User: The target is a ribosomal-protein-alanine N-acetyltransferase from Rhizobiaceae: MAPSKAEFPTLVTERLRLREASMDDRDDFHALISIPEVTRFSNWVDAPKMAQIERSLRWMIKIFPKGTGCSWIIEDRVSGQLLGAIRFNSFDKHARCAELGYELHPSAWGKGLMSEAARAIVQCGFDVFSLNRIEAWTLPGNTASDRVLEKAGFQYEGTLRQKA

The starting binder is a nanobody: QVQLQESGGGLVQPGGSLRLSCIASGRIDNINAMGWFRQVPGKERTFVSGIDWEEGDTYYVNSVKGRFTISRDRAKNTVYLQMNSLKPEDTAVYYCAASYNFLQIRYWGQGTQVTVSS

The two are predicted to dock like this:
Amino acid sequence: MAPSKAEFPTLVTERLRLREASMDDRDDFHALISIPEVTRFSNWVDAPKMAQIERSLRWMIKIFPKGTGCSWIIEDRVSGQLLGAIRFNSFDKHARCAELGYELHPSAWGKGLMSEAARAIVQCGFDVFSLNRIEAWTLPGNTASDRVLEKAGFQYEGTLRQKA
Amino acid sequence: QVQLQESGGGLVQPGGSLRLSCIASGRIDNINAMGWFRQVPGKERTFVSGIDWEEGDTYYVNSVKGRFTISRDRAKNTVYLQMNSLKPEDTAVYYCAASYNFLQIRYWGQGTQVTVSS
Repeated sequence: MAPSKAEFPTLVTERLRLREASMDDRDDFHALISIPEVTRFSNWVDAPKMAQIERSLRWMIKIFPKGTGCSWIIEDRVSGQLLGAIRFNSFDKHARCAELGYELHPSAWGKGLMSEAARAIVQCGFDVFSLNRIEAWTLPGNTASDRVLEKAGFQYEGTLRQKA
Repeated sequence: QVQLQESGGGLVQPGGSLRLSCIASGRIDNINAMGWFRQVPGKERTFVSGIDWEEGDTYYVNSVKGRFTISRDRAKNTVYLQMNSLKPEDTAVYYCAASYNFLQIRYWGQGTQVTVSS
């Protein structure tokens, strides 16, 4: 008896398709994460190697069937260009809460595209994943990310703090 | 929520050794990478070393290769950084870091000071 896979919640917005990641995304995703401006506040390494990108993609692919998160590739709806990724990094099943994370290609900045994506997955989180709450954390000084979250309806509760 | 607790920093002479430890606790189900960053006053935190939690692959910034070794004990949710052949330029606050992947650092420890002076 093979386990059923729940169908991945592909989302379509005015300008975007939010789809499941695949290993075919590795070159485009590597190019995105190699842009310093994309990773300024979140970069694990300055110039990530392809092996690290492949590991990230495998993680992004596995968290949905594992039931511990969900990750979407952000595509331009017309051209099919990979613009970024947005995800629920983790689920707290007791609190029915998820944590949001994302990256976006600089060519897509300033056009409301990340807020458009965030609103779609927030709605999906409530409707499909039955969440009570969706949280996001930003590093101090990441005002662009703060604005994206604000436009998507998040309430700012303070600068993200490291725990003691 | 994940908490990271560092230990093992201190003062050491050039050429000496230190071993840093970092214990992770809390909601760690999706933590897939841990590692170490360091920060010199007035500069941004920079990557030192990382380890893939499940597969065990290790990564190092060039300046520490051959001198530092990262390892983990999955049963204890602990990552270690063995620092050998320490140099004055290794002086920094060392922060434990945890990530859902290698791309976004989600959790930081409070930092432990490493001072290498003659």

Where does it sit?

Expert: The structures and binding effects here are all computed, not measured. Numbering is sequential along each chain. The binder's CDR3 loop reaches a hydrophobic patch at target Phe29 and Ile33, while several binder side chains gather around target Trp44 and Trp59. CDR1 meets target Thr68 and Asp92, and CDR2 aspartates pair with target Arg55.

User: What would you expect if S99R were applied to the binder?

Expert: Weaker binding, likely. Ser99 in CDR3 rests against target Trp44, and with arginine no reliable binding arrangement emerges. A long, charged side chain may not fit beside that ring. The starting design remains the current lead.

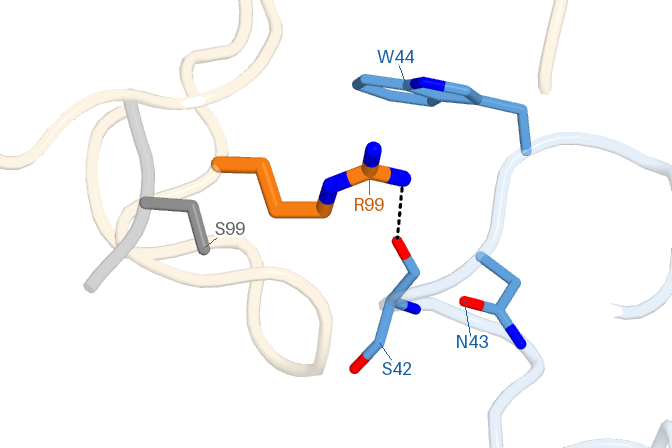
S99R beside target Ser42, Asn43 and Trp44, with the old side chain gray, the new one orange and target residues blue. These views use one predicted model apiece and draw its polar contacts as dashes; the text counts only contacts that most of the models share.

User: Might the Y100R variant bind more poorly?

Expert: Yes, poorer binding is expected. Tyr100 in CDR3 lies against target Trp59, Asn89, Ser90 and Glu99. The arginine variant cannot be placed with confidence, suggesting that a possible charge pair with Glu99 is no substitute for the aromatic ring.

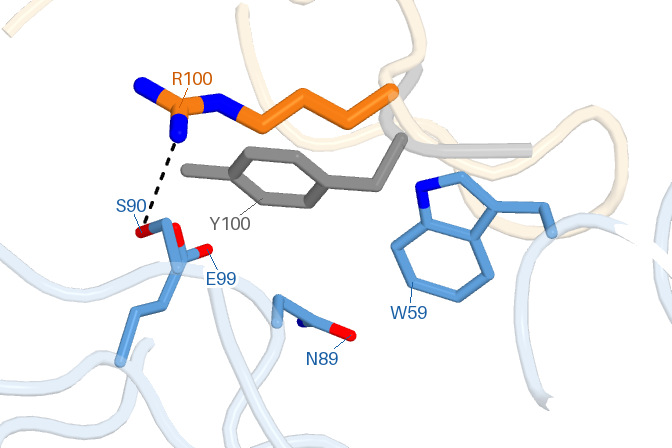
Y100R with target Trp59, Asn89, Ser90 and Glu99.

User: Is L103Y an improvement over the current lead?

Expert: Yes, a predicted improvement. Leu103 in CDR3 touches target Phe29, Ile33 and Ser56. Tyrosine keeps Phe29 and Ile33, trades Ser56 for Thr39, and hydrogen-bonds to target Glu103. Its ring and hydroxyl seem to suit a hydrophobic pocket with a polar edge. This variant becomes the current lead.

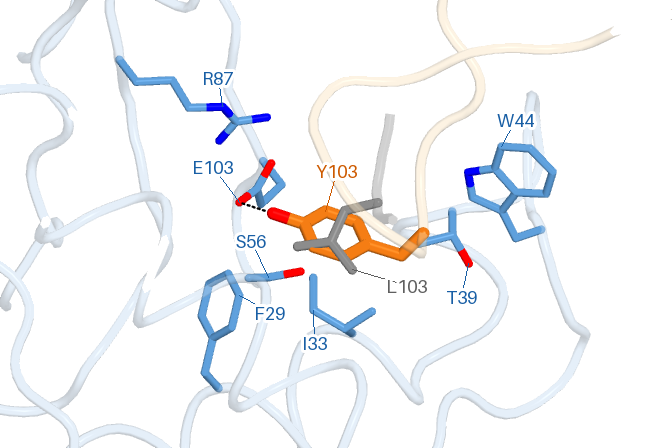
L103Y among target Phe29, Ile33, Thr39, Ser56 and Glu103.

User: Consider Y59F. Does it raise, lower or preserve binding?

Expert: It should preserve it. Either ring at this CDR2 position only grazes target Gln52, which may be why the hydroxyl is dispensable here. The mutation is not carried forward.

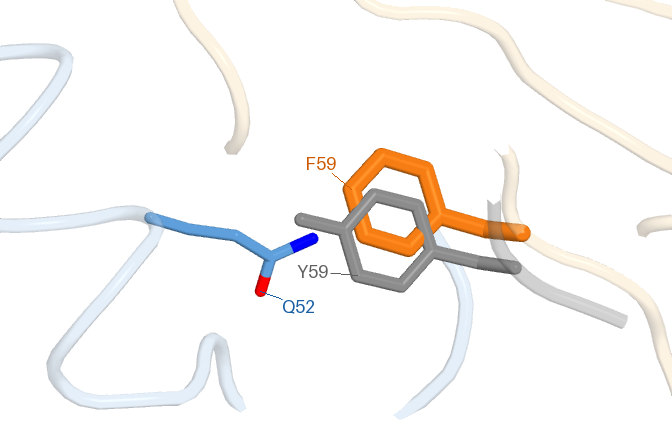
Y59F near target Gln52.

User: Should I expect A33V, Y103W and I105L together to boost binding?

Expert: Yes, a boost is predicted, making this the current lead. Binder Trp103 keeps tyrosine's partners, including the hydrogen bond to target Glu103, and adds target Pro48, Ser56 and a backbone bond to Ser42. In CDR3, Leu105 retains isoleucine's contacts with target Asn43 and Trp44 but gives up Ser42. In CDR1, Ala33 touches target Trp44, whereas Val33 has no consistent partner. This variant alone cannot show which mutation helps.

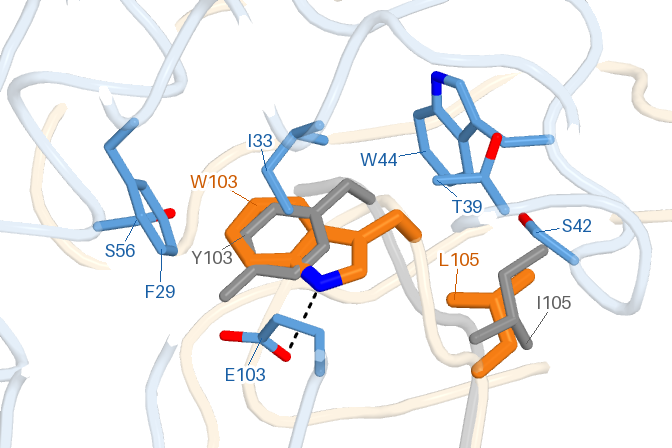
Y103W and I105L with target Phe29, Ile33, Ser42, Trp44 and Glu103.

User: What would you expect from W103I?

Expert: Much weaker predicted binding. Isoleucine still reaches target Phe29, Ile33 and Ser56 and adds Ile53, but loses Thr39, Pro48 and the hydrogen bonds to Ser42 and Glu103. Binder Gln104 also loses its bond to target Glu103. Hydrophobic contact alone appears insufficient here.

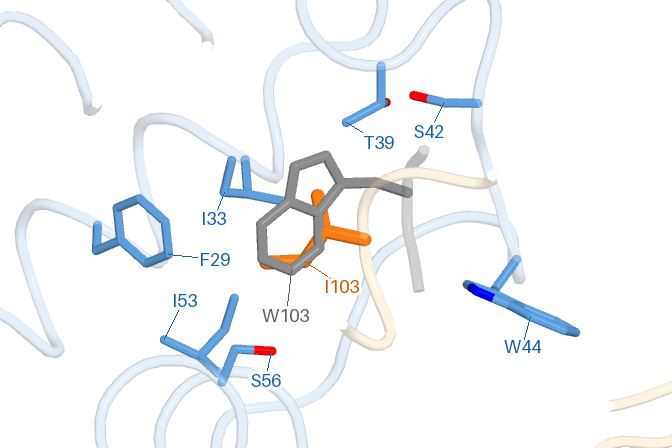
W103I among target Phe29, Ile33, Thr39, Ile53 and Ser56.

User: Might F102M bind more poorly?

Expert: No, similar binding is expected. Methionine at this CDR3 position covers target Trp44 and Gln52 as phenylalanine does, and adds a backbone hydrogen bond to target Ser42. A flexible hydrophobic chain can apparently stand in for the ring, but the current lead keeps Phe102.

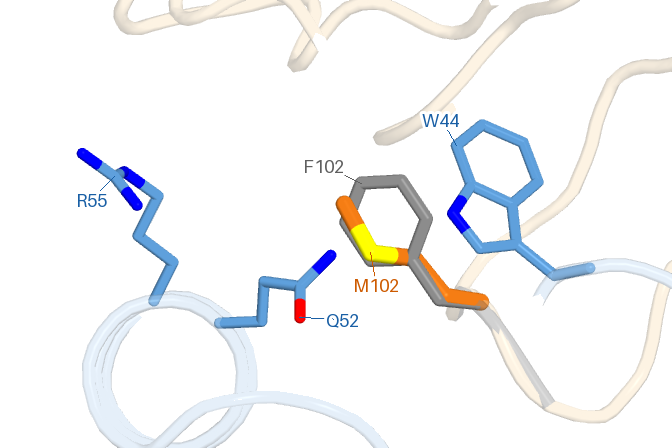
F102M with target Trp44, Gln52 and Arg55.

User: Does W103Y improve on the current lead?

Expert: Yes, it is predicted to, and it becomes the current lead. Tyrosine gives up target Pro48, Ser56 and Ser42 but keeps Phe29, Ile33, Thr39 and the Glu103 hydrogen bond. Binder Phe102 now reaches target Pro48 and Ile53, so the smaller ring may let its neighbor settle in.

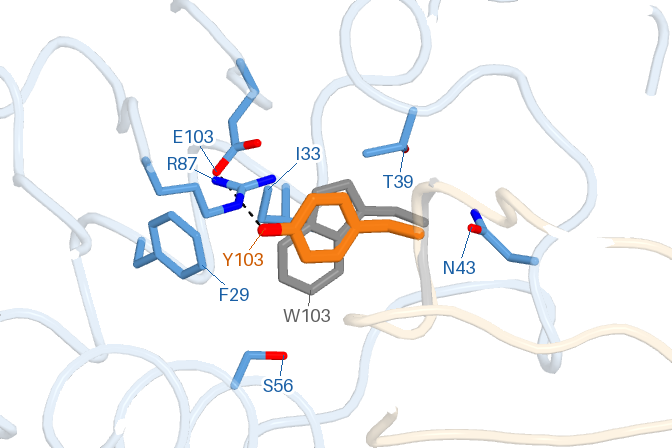
W103Y among target Phe29, Ile33, Thr39, Ser56 and Glu103.

User: Consider D52N, Y103I and L105I together. Do they raise, lower or preserve binding?

Expert: They lower predicted binding sharply. Asn52 in CDR2 still touches target Arg55 but lacks aspartate's salt bridge. Binder Ile103 keeps target Phe29 and Ile33 while losing Thr39 and Glu103, and binder Ile105 stays on target Trp44. The loss resembles W103I, though these mutations' effects cannot be separated here.

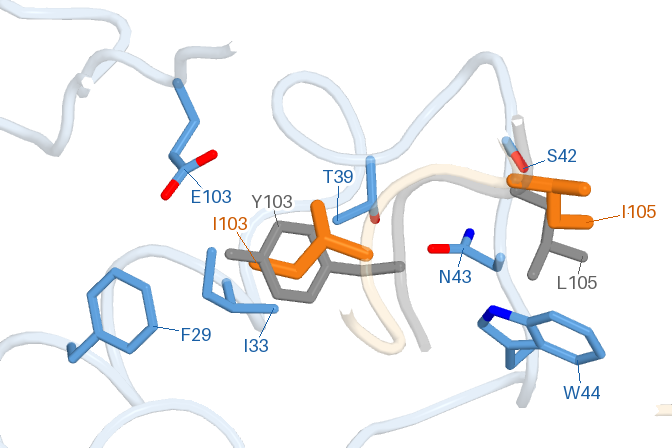
Y103I and L105I with target Phe29, Ile33, Thr39, Trp44 and Glu103.

User: Should I expect R106M to boost binding?

Expert: No, expect a steep decline. Arg106 in CDR3 forms a salt bridge with target Glu99 and lies against Trp137. Neutral methionine leaves both for target Trp44, and binder Arg27 loses its salt bridge to target Asp92. The positive charge probably helps anchor the loop.

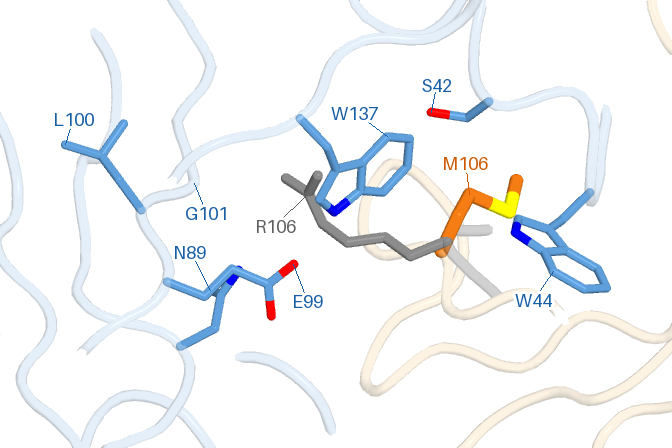
R106M with target Trp44, Glu99 and Trp137.

User: What would you expect if Y103L were applied?

Expert: Expect far weaker binding. Leucine keeps target Phe29 and Ile33 and picks up Pro48, Ile53 and Ser56, but loses Thr39 and Glu103. Binder Phe102 meanwhile loses target Pro48 and Ile53. As with isoleucine, the likely shortfall is a ring that can also donate a hydrogen bond.

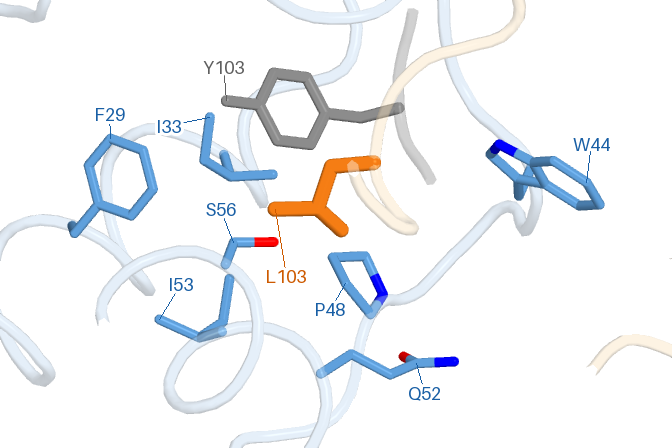
Y103L among target Phe29, Ile33, Pro48, Ile53 and Ser56.

User: Might the Y100I variant bind more poorly?

Expert: Yes, much poorer binding is expected. Isoleucine retains target Trp59 and Asn89 but not Ser90. Binder Asp29 and Asn30 also lose hydrogen bonds involving target Lys66, Trp59 and the Thr68 backbone. The flat tyrosine ring may both cover this surface and help position CDR1.

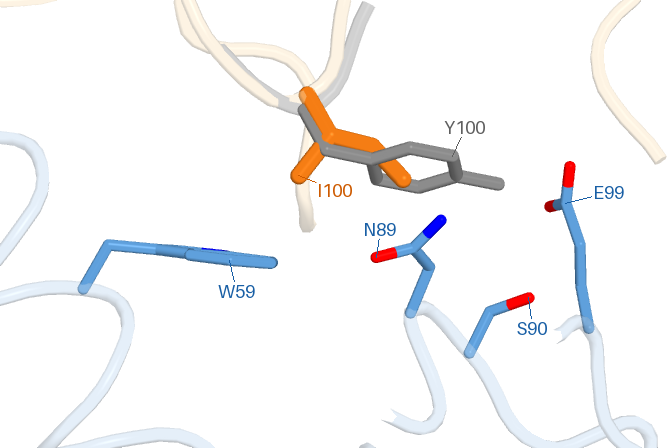
Y100I with target Trp59, Asn89, Ser90 and Glu99.

User: Is the variant with N30M, N32Y and Y100Q an improvement?

Expert: No, it is a large predicted step backward. In the current lead, all three binder residues touch target Trp59, and Asn30 in CDR1 also hydrogen-bonds to target Thr68 and the Asn89 backbone. Methionine lacks that amide, tyrosine adds bulk and glutamine removes a ring. Any could matter, and the variant has no dependable modelled arrangement to inspect.

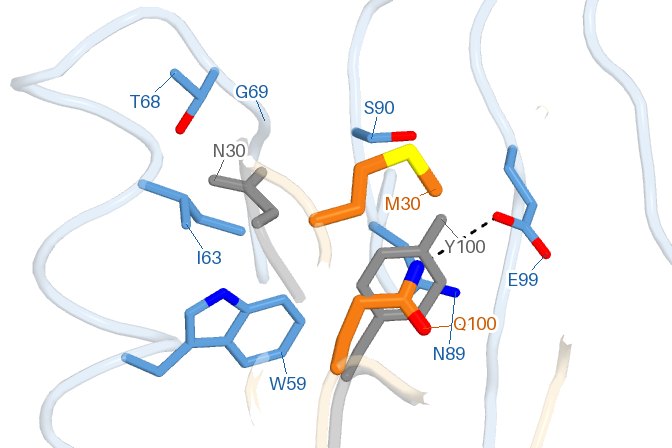
N30M and Y100Q with target Trp59, Thr68, Asn89 and Ser90.

User: Consider I51Y. Does it raise, lower or preserve binding?

Expert: It lowers predicted binding. Both residues at this CDR2 position hardly reach target Trp44, so direct contacts don't explain the result. Binder Asp29 and Asn30 lose backbone hydrogen bonds to target Lys66 and Trp59, hinting at an indirect effect.

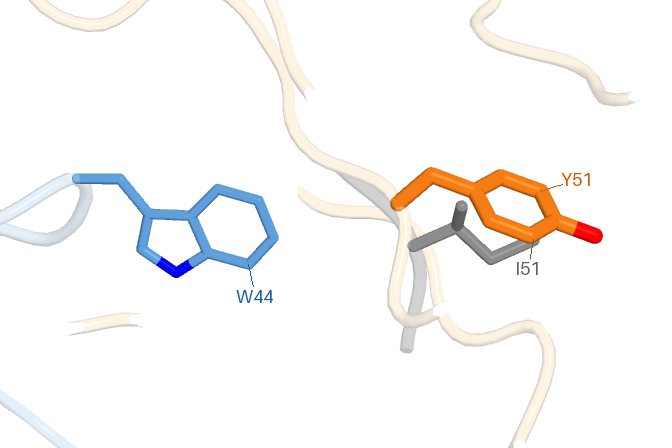
I51Y near target Trp44.

User: Should I expect a boost from V33A, Y103L and L105M together?

Expert: No, expect a large decline. Binder Ala33 only brushes target Trp44, where valine sits against it, and binder Leu103 loses target Thr39 and Glu103. Binder Met105 keeps target Trp44 and adds a backbone hydrogen bond with Ser42. Y103L is very costly alone, but this variant leaves the others' shares unclear.

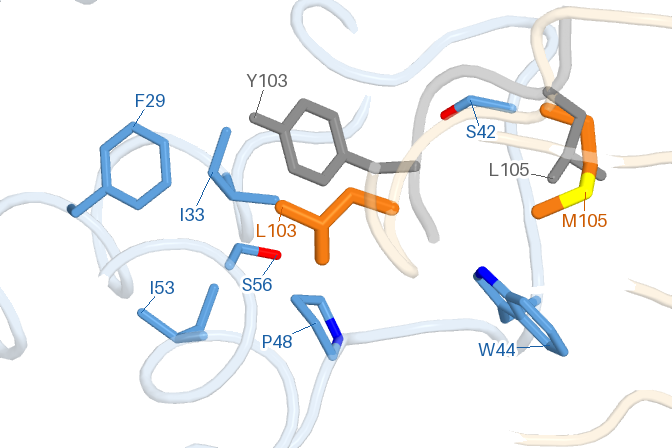
Y103L and L105M with target Phe29, Ile33, Ser42, Trp44 and Ser56.

User: What would you expect from D52N alone?

Expert: Expect roughly unchanged binding. Asparagine stays against target Arg55 without the salt bridge. Binder Glu55 and Asp57 also pair with that arginine in the current lead and may cover the loss. The mutation is not kept.

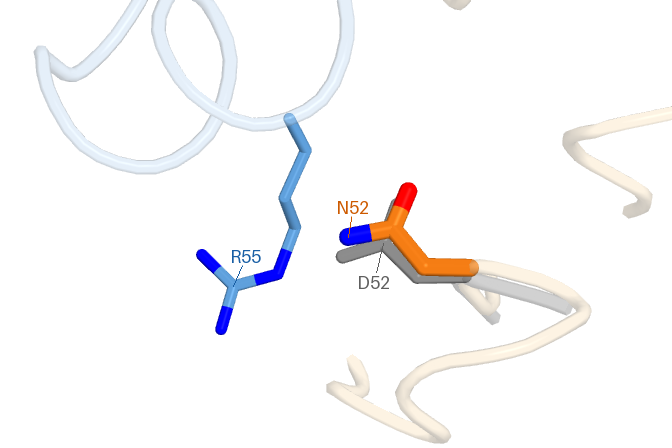
D52N beside target Arg55.

User: Might Y100R, Y103L and Y107N together bind more poorly?

Expert: Yes, far poorer binding is expected. Of these CDR3 tyrosines, Tyr100 lies on target Trp59, Tyr103 hydrogen-bonds to target Glu103, and Tyr107 to target Glu99. The variant's placement is too uncertain to assign new contacts. The first two mutations are each unfavorable alone, while Y107N's own effect is unknown.

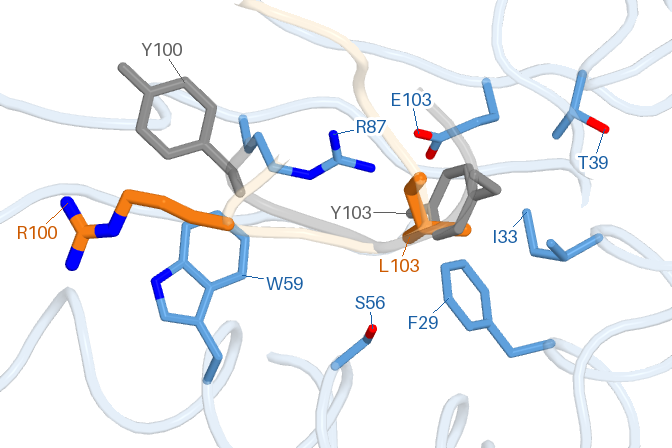
Y103L and Y100R with target Phe29, Ile33, Trp59 and Glu103.

User: Is V33A alone an improvement over the current lead?

Expert: No, it is predicted to be a big step backward. Both residues touch target Trp44, so that contact alone doesn't explain it. Binder Asp29, Asn32 and Phe102 lose contacts with target Lys66, Trp59 and Pro48, respectively, suggesting that valine's branched side chain braces the loops.

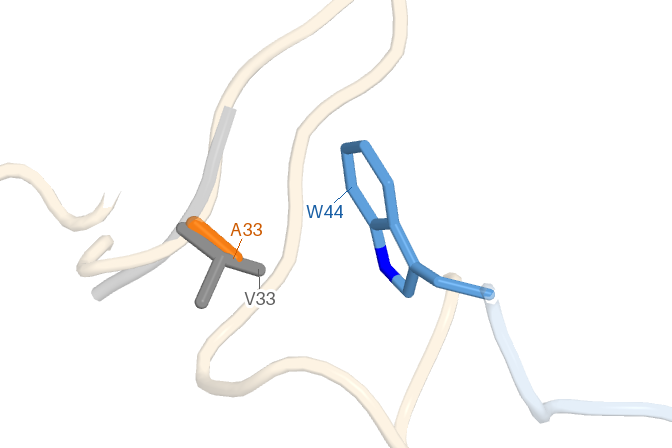
V33A beside target Trp44.

User: Which design comes out best overall?

Expert: The variant carrying A33V, L103Y and I105L, with a confidently modelled interface and far better predicted binding than the start: QVQLQESGGGLVQPGGSLRLSCIASGRIDNINVMGWFRQVPGKERTFVSGIDWEEGDTYYVNSVKGRFTISRDRAKNTVYLQMNSLKPEDTAVYYCAASYNFYQLRYWGQGTQVTVSS

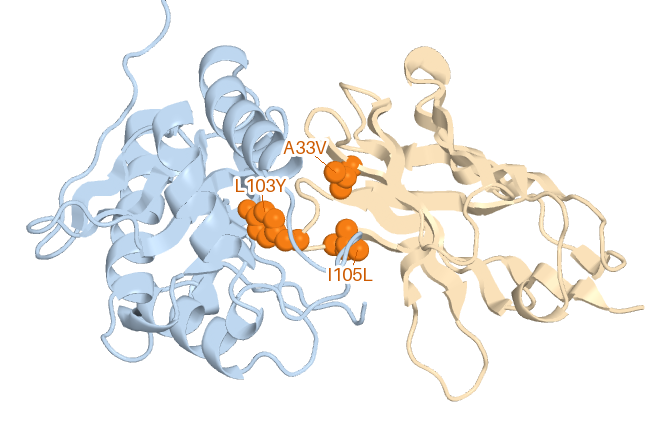
The whole final complex, with the target pale blue, the binder pale orange and side chains that differ from the start as orange spheres.

User: What does this target want from a binder?

Expert: The predictions favor an aromatic hydrogen-bond donor at binder position 103, covering target Phe29 and Ile33 while reaching Glu103. Tyrosine does best, followed by tryptophan. They also favor binder Tyr100 against target Trp59, binder Arg106 paired with target Glu99, and valine over alanine at binder position 33 beside target Trp44. Binder Phe102 and Leu105 add hydrophobic cover on that tryptophan, though leucine's own benefit is never isolated. Polar CDR1 residues and acidic CDR2 residues extend the interface, and Y59F, F102M and D52N each appear tolerated.

The predictions argue against leucine or isoleucine at binder position 103, arginine or isoleucine at 100, methionine at 106, and bulky replacements such as arginine at 99 or tyrosine at 51.